Designing a small binder for tubulin-specific chaperone A

The site on tubulin-specific chaperone A from Gamasina posed a problem of mixed chemistry. Its helices displayed acidic and basic side chains among leucine, valine and methionine, so a binder had to cover nonpolar surface without stranding the charges beside it. No laboratory measurements were made: every structure and outcome here was computed.

Target sequence: MSSKPDPRLRTIKIKSGTVNRLAKEVVAYQKESVREEERLAKMKSEGQEENRIKLQEKVILESQMMIPDCRKRLITAWEELEALLSSEKDLEENEDYISARKILDEAQPQLA

Starting binder, 73 residues: GGDEEFRDLIARIKILAEIYDAGEATEERRRRLVDALKLYRKFMASGEYEEEFREVADPELARRIIELAEEFQ

Here is the predicted structure of the unmutated complex.
């Protein structure tokens, strides 16, 4: 006789996946912005054409525009998962719950 | 709200399209442009954003966005 899946654990897994993904996306866009800034500096040192410099500045801007929106979504997802874990403490020994708590902690630096 | 999200989308499409038209889009930025145009089509299909589109996109930009949306459909 198989046990039924606990829908609370399914929700915890889904919400923790969302938090983890968004936190990684914030970091990825930040790293992209740094790489594109480094590319701009190299282009300037090589004396590249002004139109090429201006285009690279737009590349940097595009990568930076992604960060605030992604962070806003991350904050919302983080708060939802935190509230869920706080309300479902009877699951605290479950491995999915423990993993979700770890994801919250690891994502927390990316909220600000 | 939804108007602010749409305005931000159009501003981002403008930058992505400029990079694409200059021949400098990486594969990743090309994908971002395609995804942004898909979302643009969703907004326009709602019928609620025609006035806002006219307000935020001058005729040259609007023409280019429409062309790109058809190209990547």
């Amino acid at each position: 006789m198989s046990s039924k899946p606990d829908p609370r654990l399914r929700t915890i897994k889904i919400k923790s996946g969302t938090v983890n993904r968004l936190a990684k996306e914030v970091v990825a866009y930040q790293k992209e912005s740094v790489r594109e800034e480094e590319r701009l500096a190299k282009m300037k040192s090589e004396g590249q054409e002004e139109n090429r410099i201006k285009l690279q500045e737009k590349v940097i801007l595009e990568s930076q525009m992604m960060i605030p929106d992604c962070r806003k979504r991350l904050i919302t997802a983080w708060e939802e998962l935190e509230a869920l874990l706080s309300s479902e403490k009877d699951l605290e020994e479950n491995e999915d719950y423990i993993s979700a708590r770890k994801i919250l902690d690891e994502a927390q630096p990316q909220l600000a | 709200g939804g108007d602010e999200e749409f305005r931000d989308l159009i501003a981002r499409i403008k930058i992505l399209a400029e990079i694409y038209d200059a021949g400098e889009a990486t594969e990743e930025r090309r994908r971002r442009l395609v995804d942004a145009l898909k979302l643009y089509r969703k907004f326009m299909a709602s019928g609620e954003y025609e006035e806002e589109f006219r307000e935020v996109a001058d005729p040259e930009l609007a023409r280019r966005i429409i062309e790109l949306a058809e190209e990547f459909q």

The starting binder presented its first two helices and their connecting loop to the site. Each design was built on the best one so far, called the reference, and compared with it. All substitutions were in the binder.

The first design carried E18Q in helix 1, where the glutamate had lain against target K58 and formed a salt bridge with it. The predicted stability of the complex was about the same, and the reference stayed. Glutamine still rested on K58 and hydrogen-bonded to it, suggesting that a neutral polar partner could serve this lysine.

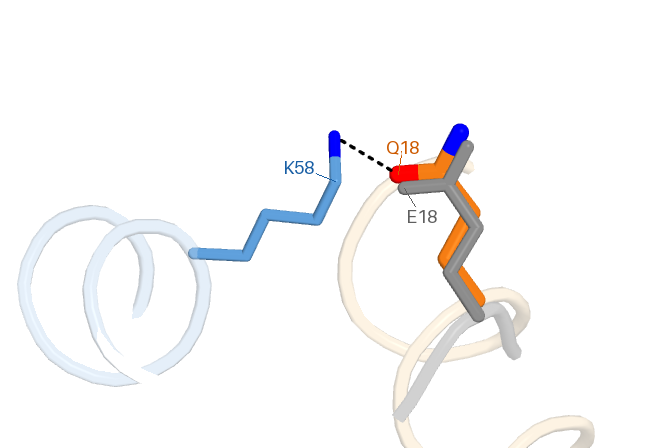
E18Q beside target K58, with the old side chain in gray, the new one in orange and the target in blue. In every panel, a dashed line is a polar contact in that particular model; the text follows the consensus of the predictions, so the two can differ.

The next design combined A11V, L16R, E24K and R29E. A11 had grazed target M65, L16 had touched target E62, and E24 had contacted target R52 and L55. Binder R29 had met target V59 and formed salt bridges with target E32, E36 and E62. The set was predicted to destabilize the complex greatly, leaving no reliable binding geometry. Both charge reversals plausibly created repulsion, although neither was isolated.

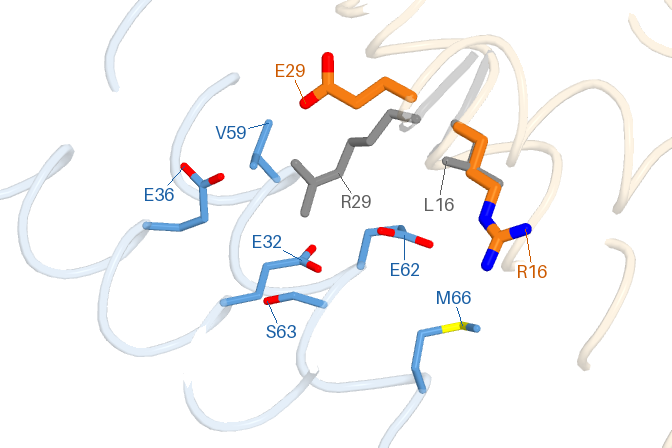
R29E and L16R overlaid on the reference pose, near target E32, E36 and E62.

E5D, I15V, E24A and E48P followed. I15 had packed against target K58, L61, E62 and M65, and E24 against target L55 while pairing with R52. E5 and E48 had no lasting contacts. Together these substitutions were predicted to stabilize the complex, and all entered the reference. D5 formed a salt bridge with target K72, V15 kept most of the isoleucine's contacts, A24 retained only L55, and P48 stayed off the interface. Binder I19 also reached target K58, and binder R29 hydrogen-bonded to target S63. The new ion pair or a closer fit may have helped, but the credit could not be divided.

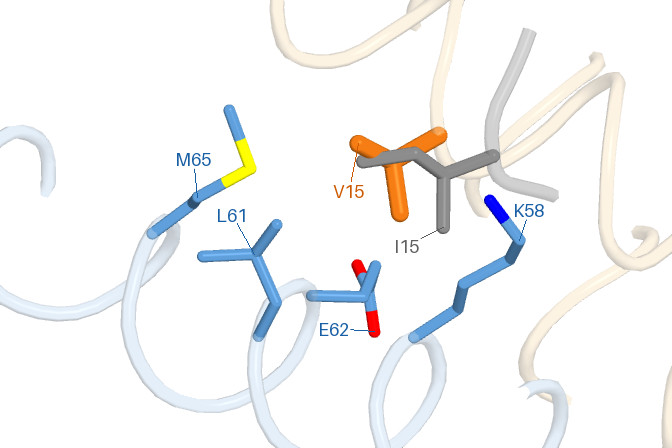
I15V among target K58, L61, E62 and M65.

R32Q changed a helix 2 arginine that had leaned on target Y29 and E62 and formed salt bridges with target E32 and E62. A large destabilization was predicted, and the binder could no longer be placed with confidence. Glutamine is shorter and neutral, so it probably could not compensate the clustered acids.

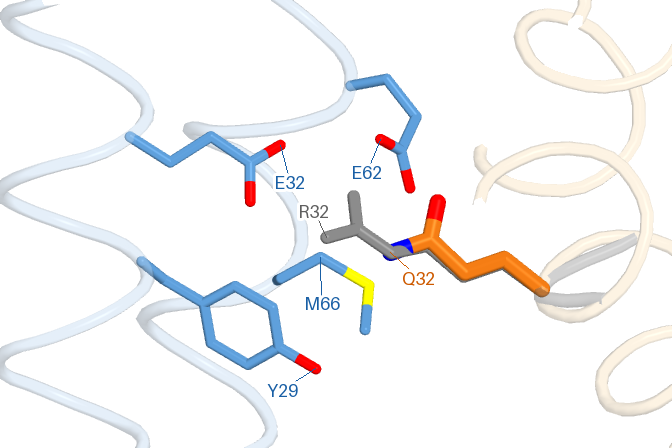
R32Q overlaid on the reference pose, with target Y29, E32, E62 and M66.

A25L altered a loop residue that had made no persistent contact with the target. It was predicted to stabilize the complex and was carried forward. The leucine made no persistent contact either, while binder R29 gained packing against target E62 and lost its hydrogen bond to the backbone of target V59. These shifts did not clearly explain the gain, though an indirect effect on the loop was possible.

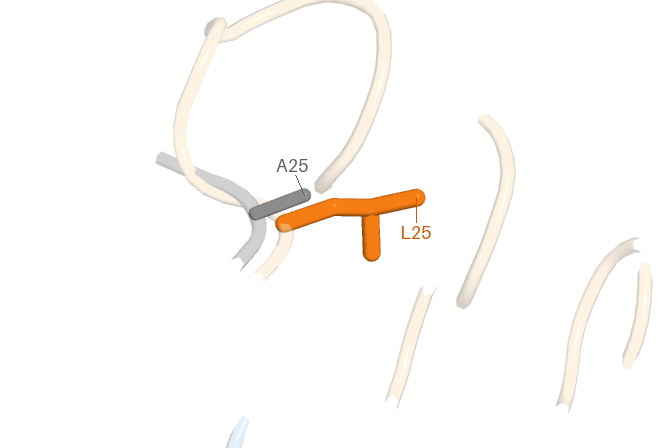
A25L, with no target residue close enough to be drawn.

R32L replaced the arginine that, in the updated reference, lay against target Y29 and M66 and still paired with target E32 and E62. The complex was predicted to be far less stable, with no dependable pose. Leucine might have suited the tyrosine and methionine, but it offered the glutamates nothing, which suggested that packing alone was insufficient.

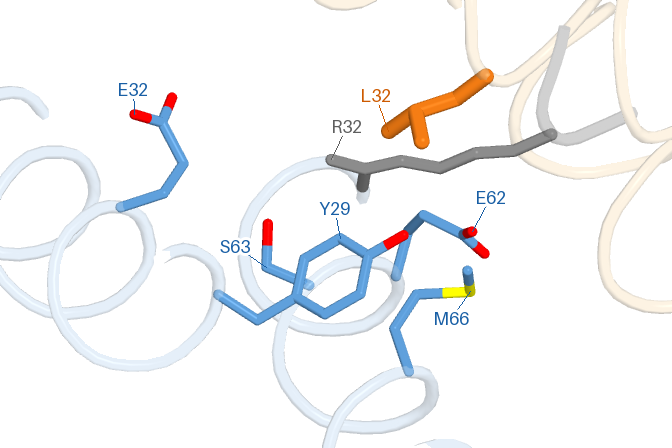
R32L near target Y29, E32, E62 and M66.

L16G removed a helix 1 side chain that had rested on target E62. Predicted stability was essentially unchanged, and the reference kept its leucine. Glycine made no steady contact, but binder I19 reached E62, and binder R12 moved from target M66 to D69. The leucine apparently contributed little that its neighbors could not replace.

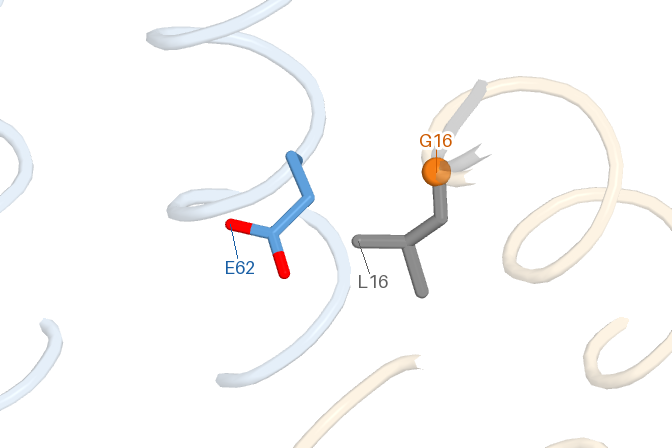
L16G beside target E62.

A11R, V15A, R29Q and R32E came together. A11 had been at the edge of target M65, V15 had sat among target K58, L61, E62 and M65, and both arginines had engaged the target's glutamates. The design was predicted to destabilize the complex severely, and its placement was uncertain. Losing both positive charges while adding an acid was a likely cause, perhaps compounded by thinner packing at position 15.

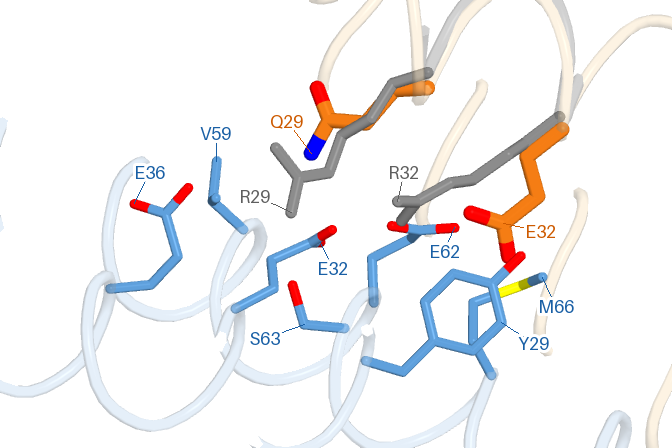
R29Q and R32E overlaid on the reference pose, near target E32, E36 and E62.

R32D put aspartate in place of the arginine that bridged target E32 and E62. This was predicted to destabilize the complex sharply, and no credible arrangement emerged. A short acidic side chain would be expected to forfeit the salt bridges and repel the former partners.

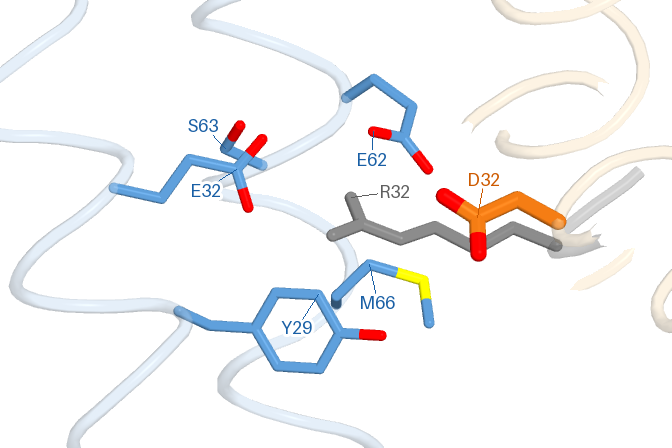
R32D with target Y29, E32, E62 and M66.

Helix 1 next received D8A, R12V, V15I and L16M. D8 had paired with target K72, R12 had lain across target M65 and M66, V15 had contacted target K58, L61, E62 and M65, and L16 had touched target E62. The prediction was a large destabilization. A8 lost the salt bridge, V12 held only M65, and I15 lost M65, although M16 added M66. Binder I19 gained target E62, while binder R29 lost its hydrogen bond to target S63. The missing ion pair and rearranged methionine packing may both have mattered.

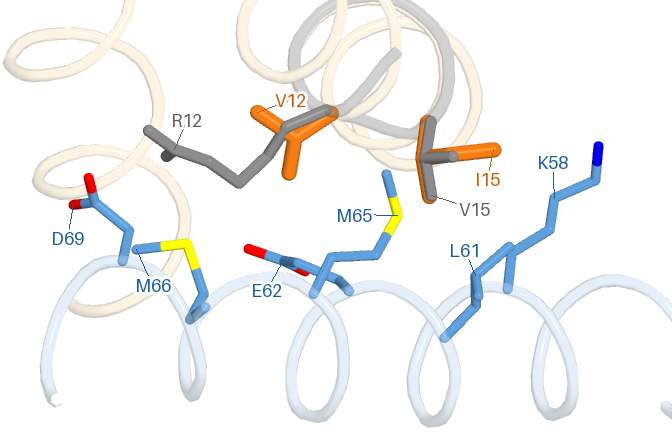
V15I and R12V near target L61, E62, M65 and M66.

Another design joined L16D, I19V, A22V and R29K. L16 had touched target E62, I19 target K58 and V59, and A22 target L55, while R29 had bound the glutamate cluster and target S63. The combination was predicted to destabilize the complex strongly, and the pose became unreliable. Lysine preserved the charge but lacked arginine's broad hydrogen-bonding group. An aspartate near E62 or the altered nonpolar fit could equally have been responsible.

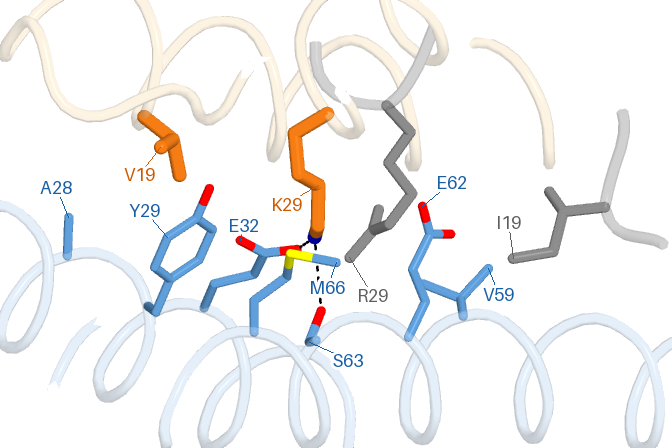
R29K and I19V near target E32, V59, E62 and S63.

D5A, R12E, R29Y and R32E changed the aspartate paired with target K72, the arginine covering target M65 and M66, and both arginines at the glutamate cluster. A much less stable complex was predicted, without a well-defined pose. The binder had become considerably more negative opposite an acidic patch, so repulsion was a reasonable inference.

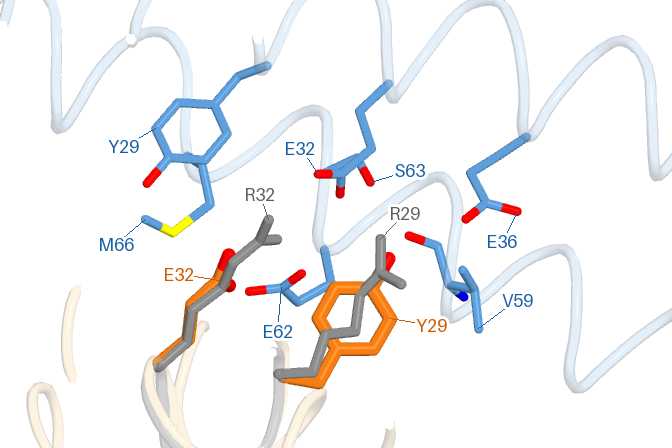
R29Y and R32E overlaid on the reference pose, near target Y29, E32, E36 and E62.

R32N placed a small amide where arginine had contacted target Y29, M66, E32 and E62. It was predicted to destabilize the complex substantially. Asparagine hydrogen-bonded to E62 but lost the salt bridges and packing, while binder R12 reached target D69 and binder R29 reached target V59. As with the other replacements here, the loss of a long, positive side chain seemed the best explanation.

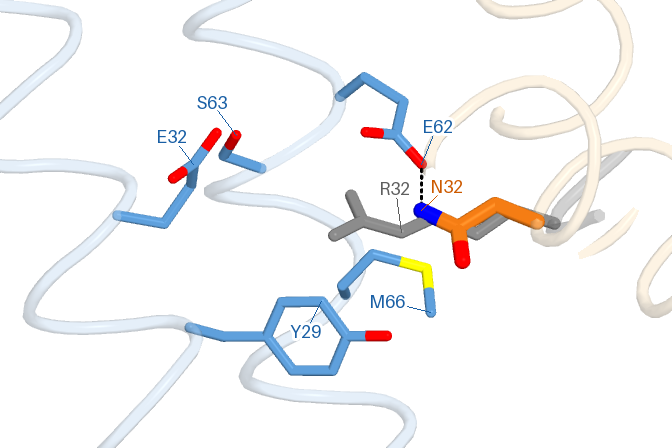
R32N with target Y29, E32, E62 and M66.

V15A, this time alone, trimmed the valine lodged among target K58, L61, E62 and M65. The substitution was predicted to destabilize the complex, though less drastically than R32N. Alanine retained only E62. Binder A11 settled against target M65, and binder A24 left target L55. A methyl group was probably too small to fill the space between these side chains.

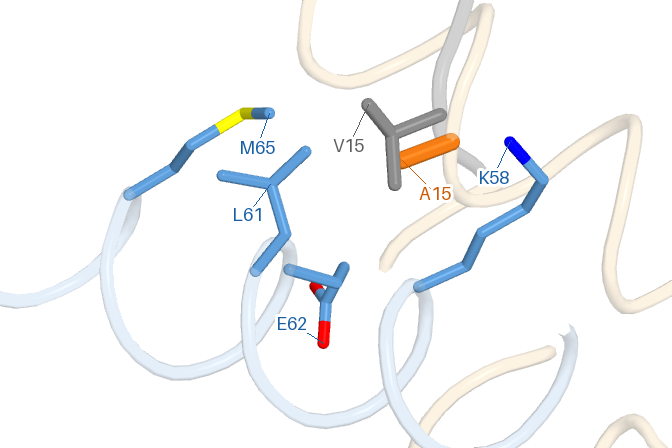
V15A among target K58, L61, E62 and M65.

A11M, E18Q, R29M and R32K were then combined. A11 had skimmed target M65, E18 had paired with target K58, and the arginines had shared target E32 and E62. The complex was predicted to be greatly destabilized, and its geometry was unresolved. Since E18Q alone had been neutral on the starting binder, suspicion fell mainly on the arginine replacements, though lysine at position 32 could not be judged separately.

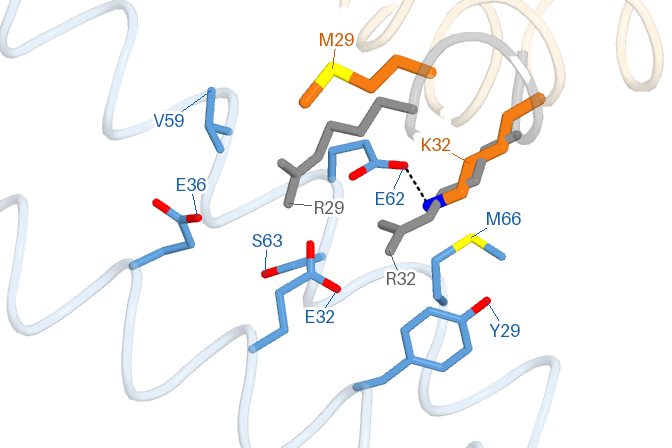
R32K and R29M near target Y29, E32, E36 and E62.

A11R by itself lengthened a residue that had only brushed target M65. It was predicted to leave stability much as it was, and was not retained. Arginine made the same marginal contact, consistent with a position on the rim that had room for a large side chain.

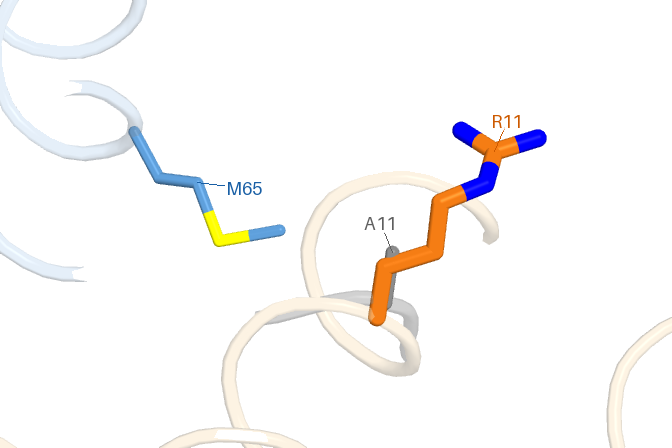
A11R beside target M65.

R12Q, I19K, R29N and R32N altered the contacts with target M65 and M66, with target K58 and V59, and with the glutamate cluster. A heavy loss of stability was predicted, with no trustworthy pose. R32N alone had been very costly, so it may have sufficed, and a lysine facing target K58 could have added repulsion.

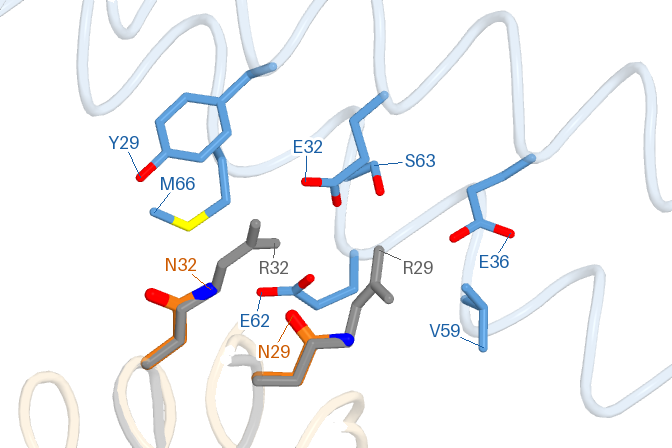
R32N and R29N overlaid on the reference pose, near target E32, E36 and E62.

In the design with R12E, A22K, R29Q and E52L, the old residues had respectively covered target M65 and M66, touched target L55, engaged the glutamate cluster, and stayed clear of the target. The substitutions were predicted to destabilize the complex by a wide margin, leaving the binder's position in doubt. Binder R32 remained, so it apparently could not hold the interface against these combined changes.

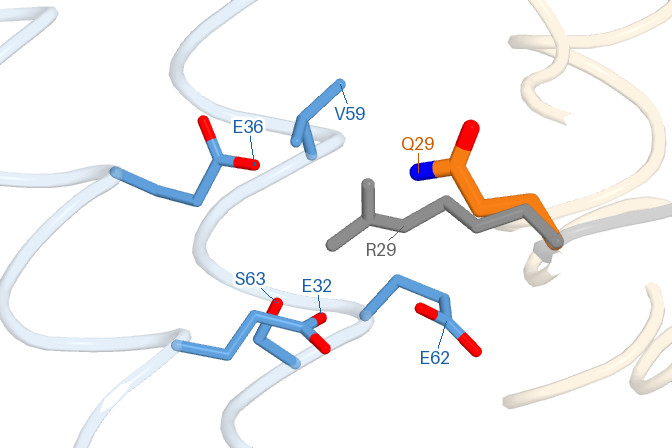
R29Q overlaid on the reference pose, with target E32, E36, E62 and S63.

A11E, V15E, I19L and I66E were also made together. A11 had bordered target M65, V15 had packed among target K58, L61, E62 and M65, and I19 against target K58 and V59. I66, in helix 4, had no regular target contact. The set was predicted to destabilize the complex profoundly, and no convincing pose was found. Glutamate at position 15 would have faced nonpolar side chains and another acid, and I66E might have disturbed the binder's own fold.

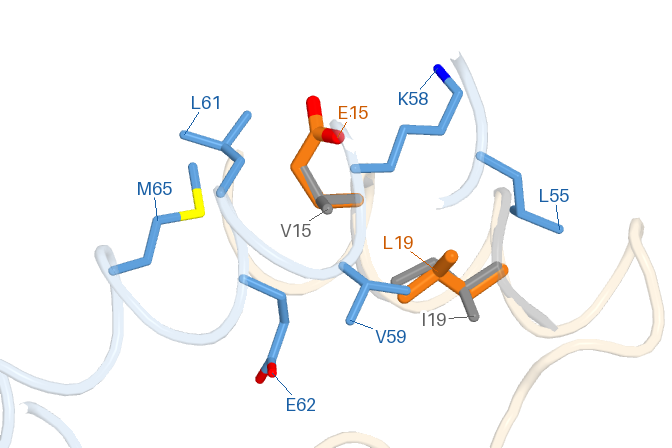
V15E and I19L overlaid on the reference pose, near target K58, V59, L61, E62 and M65.

The best design overall carried E5D, I15V, E24A, A25L and E48P. Its interface was modelled with confidence, and its complex was predicted to be far more stable than the starting one.

Final binder: GGDEDFRDLIARIKVLAEIYDAGALTEERRRRLVDALKLYRKFMASGPYEEEFREVADPELARRIIELAEEFQ

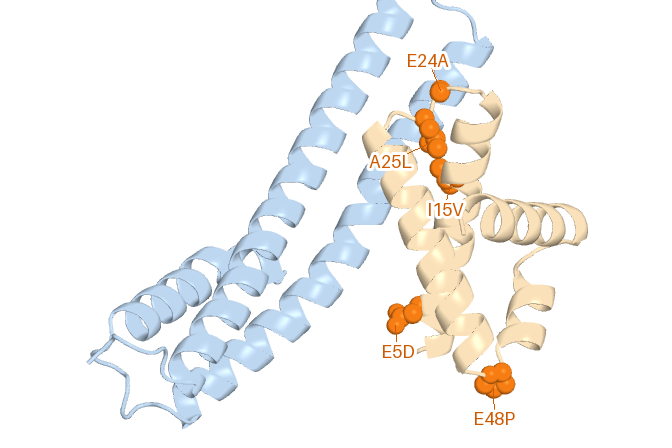
The final complex, with the target in pale blue, the binder in pale orange and the side chains that differ from the start as orange spheres.

The predictions favored, above all, long positive side chains facing target E32, E36 and E62. Binder position 32 called for arginine, since amides, leucine and aspartate were each very costly. Arginine at position 29 also appeared important, although it was only ever changed alongside other residues.

The predictions also favored a branched nonpolar residue such as valine at binder position 15, against target L61 and M65, with alanine apparently too small. In the best model, binder I19, A22 and A24 covered target V59 and L55, binder R12 lay over the methionines, and binder D5 and D8 paired with target K72, though none was tested singly. Leucine at binder position 25 helped without touching the target, while positions 11, 16 and 18 tolerated the single substitutions tried. The changes to avoid were removing positive charge from the glutamate cluster, placing acids opposite it, and shrinking or, probably, charging the side chain at position 15.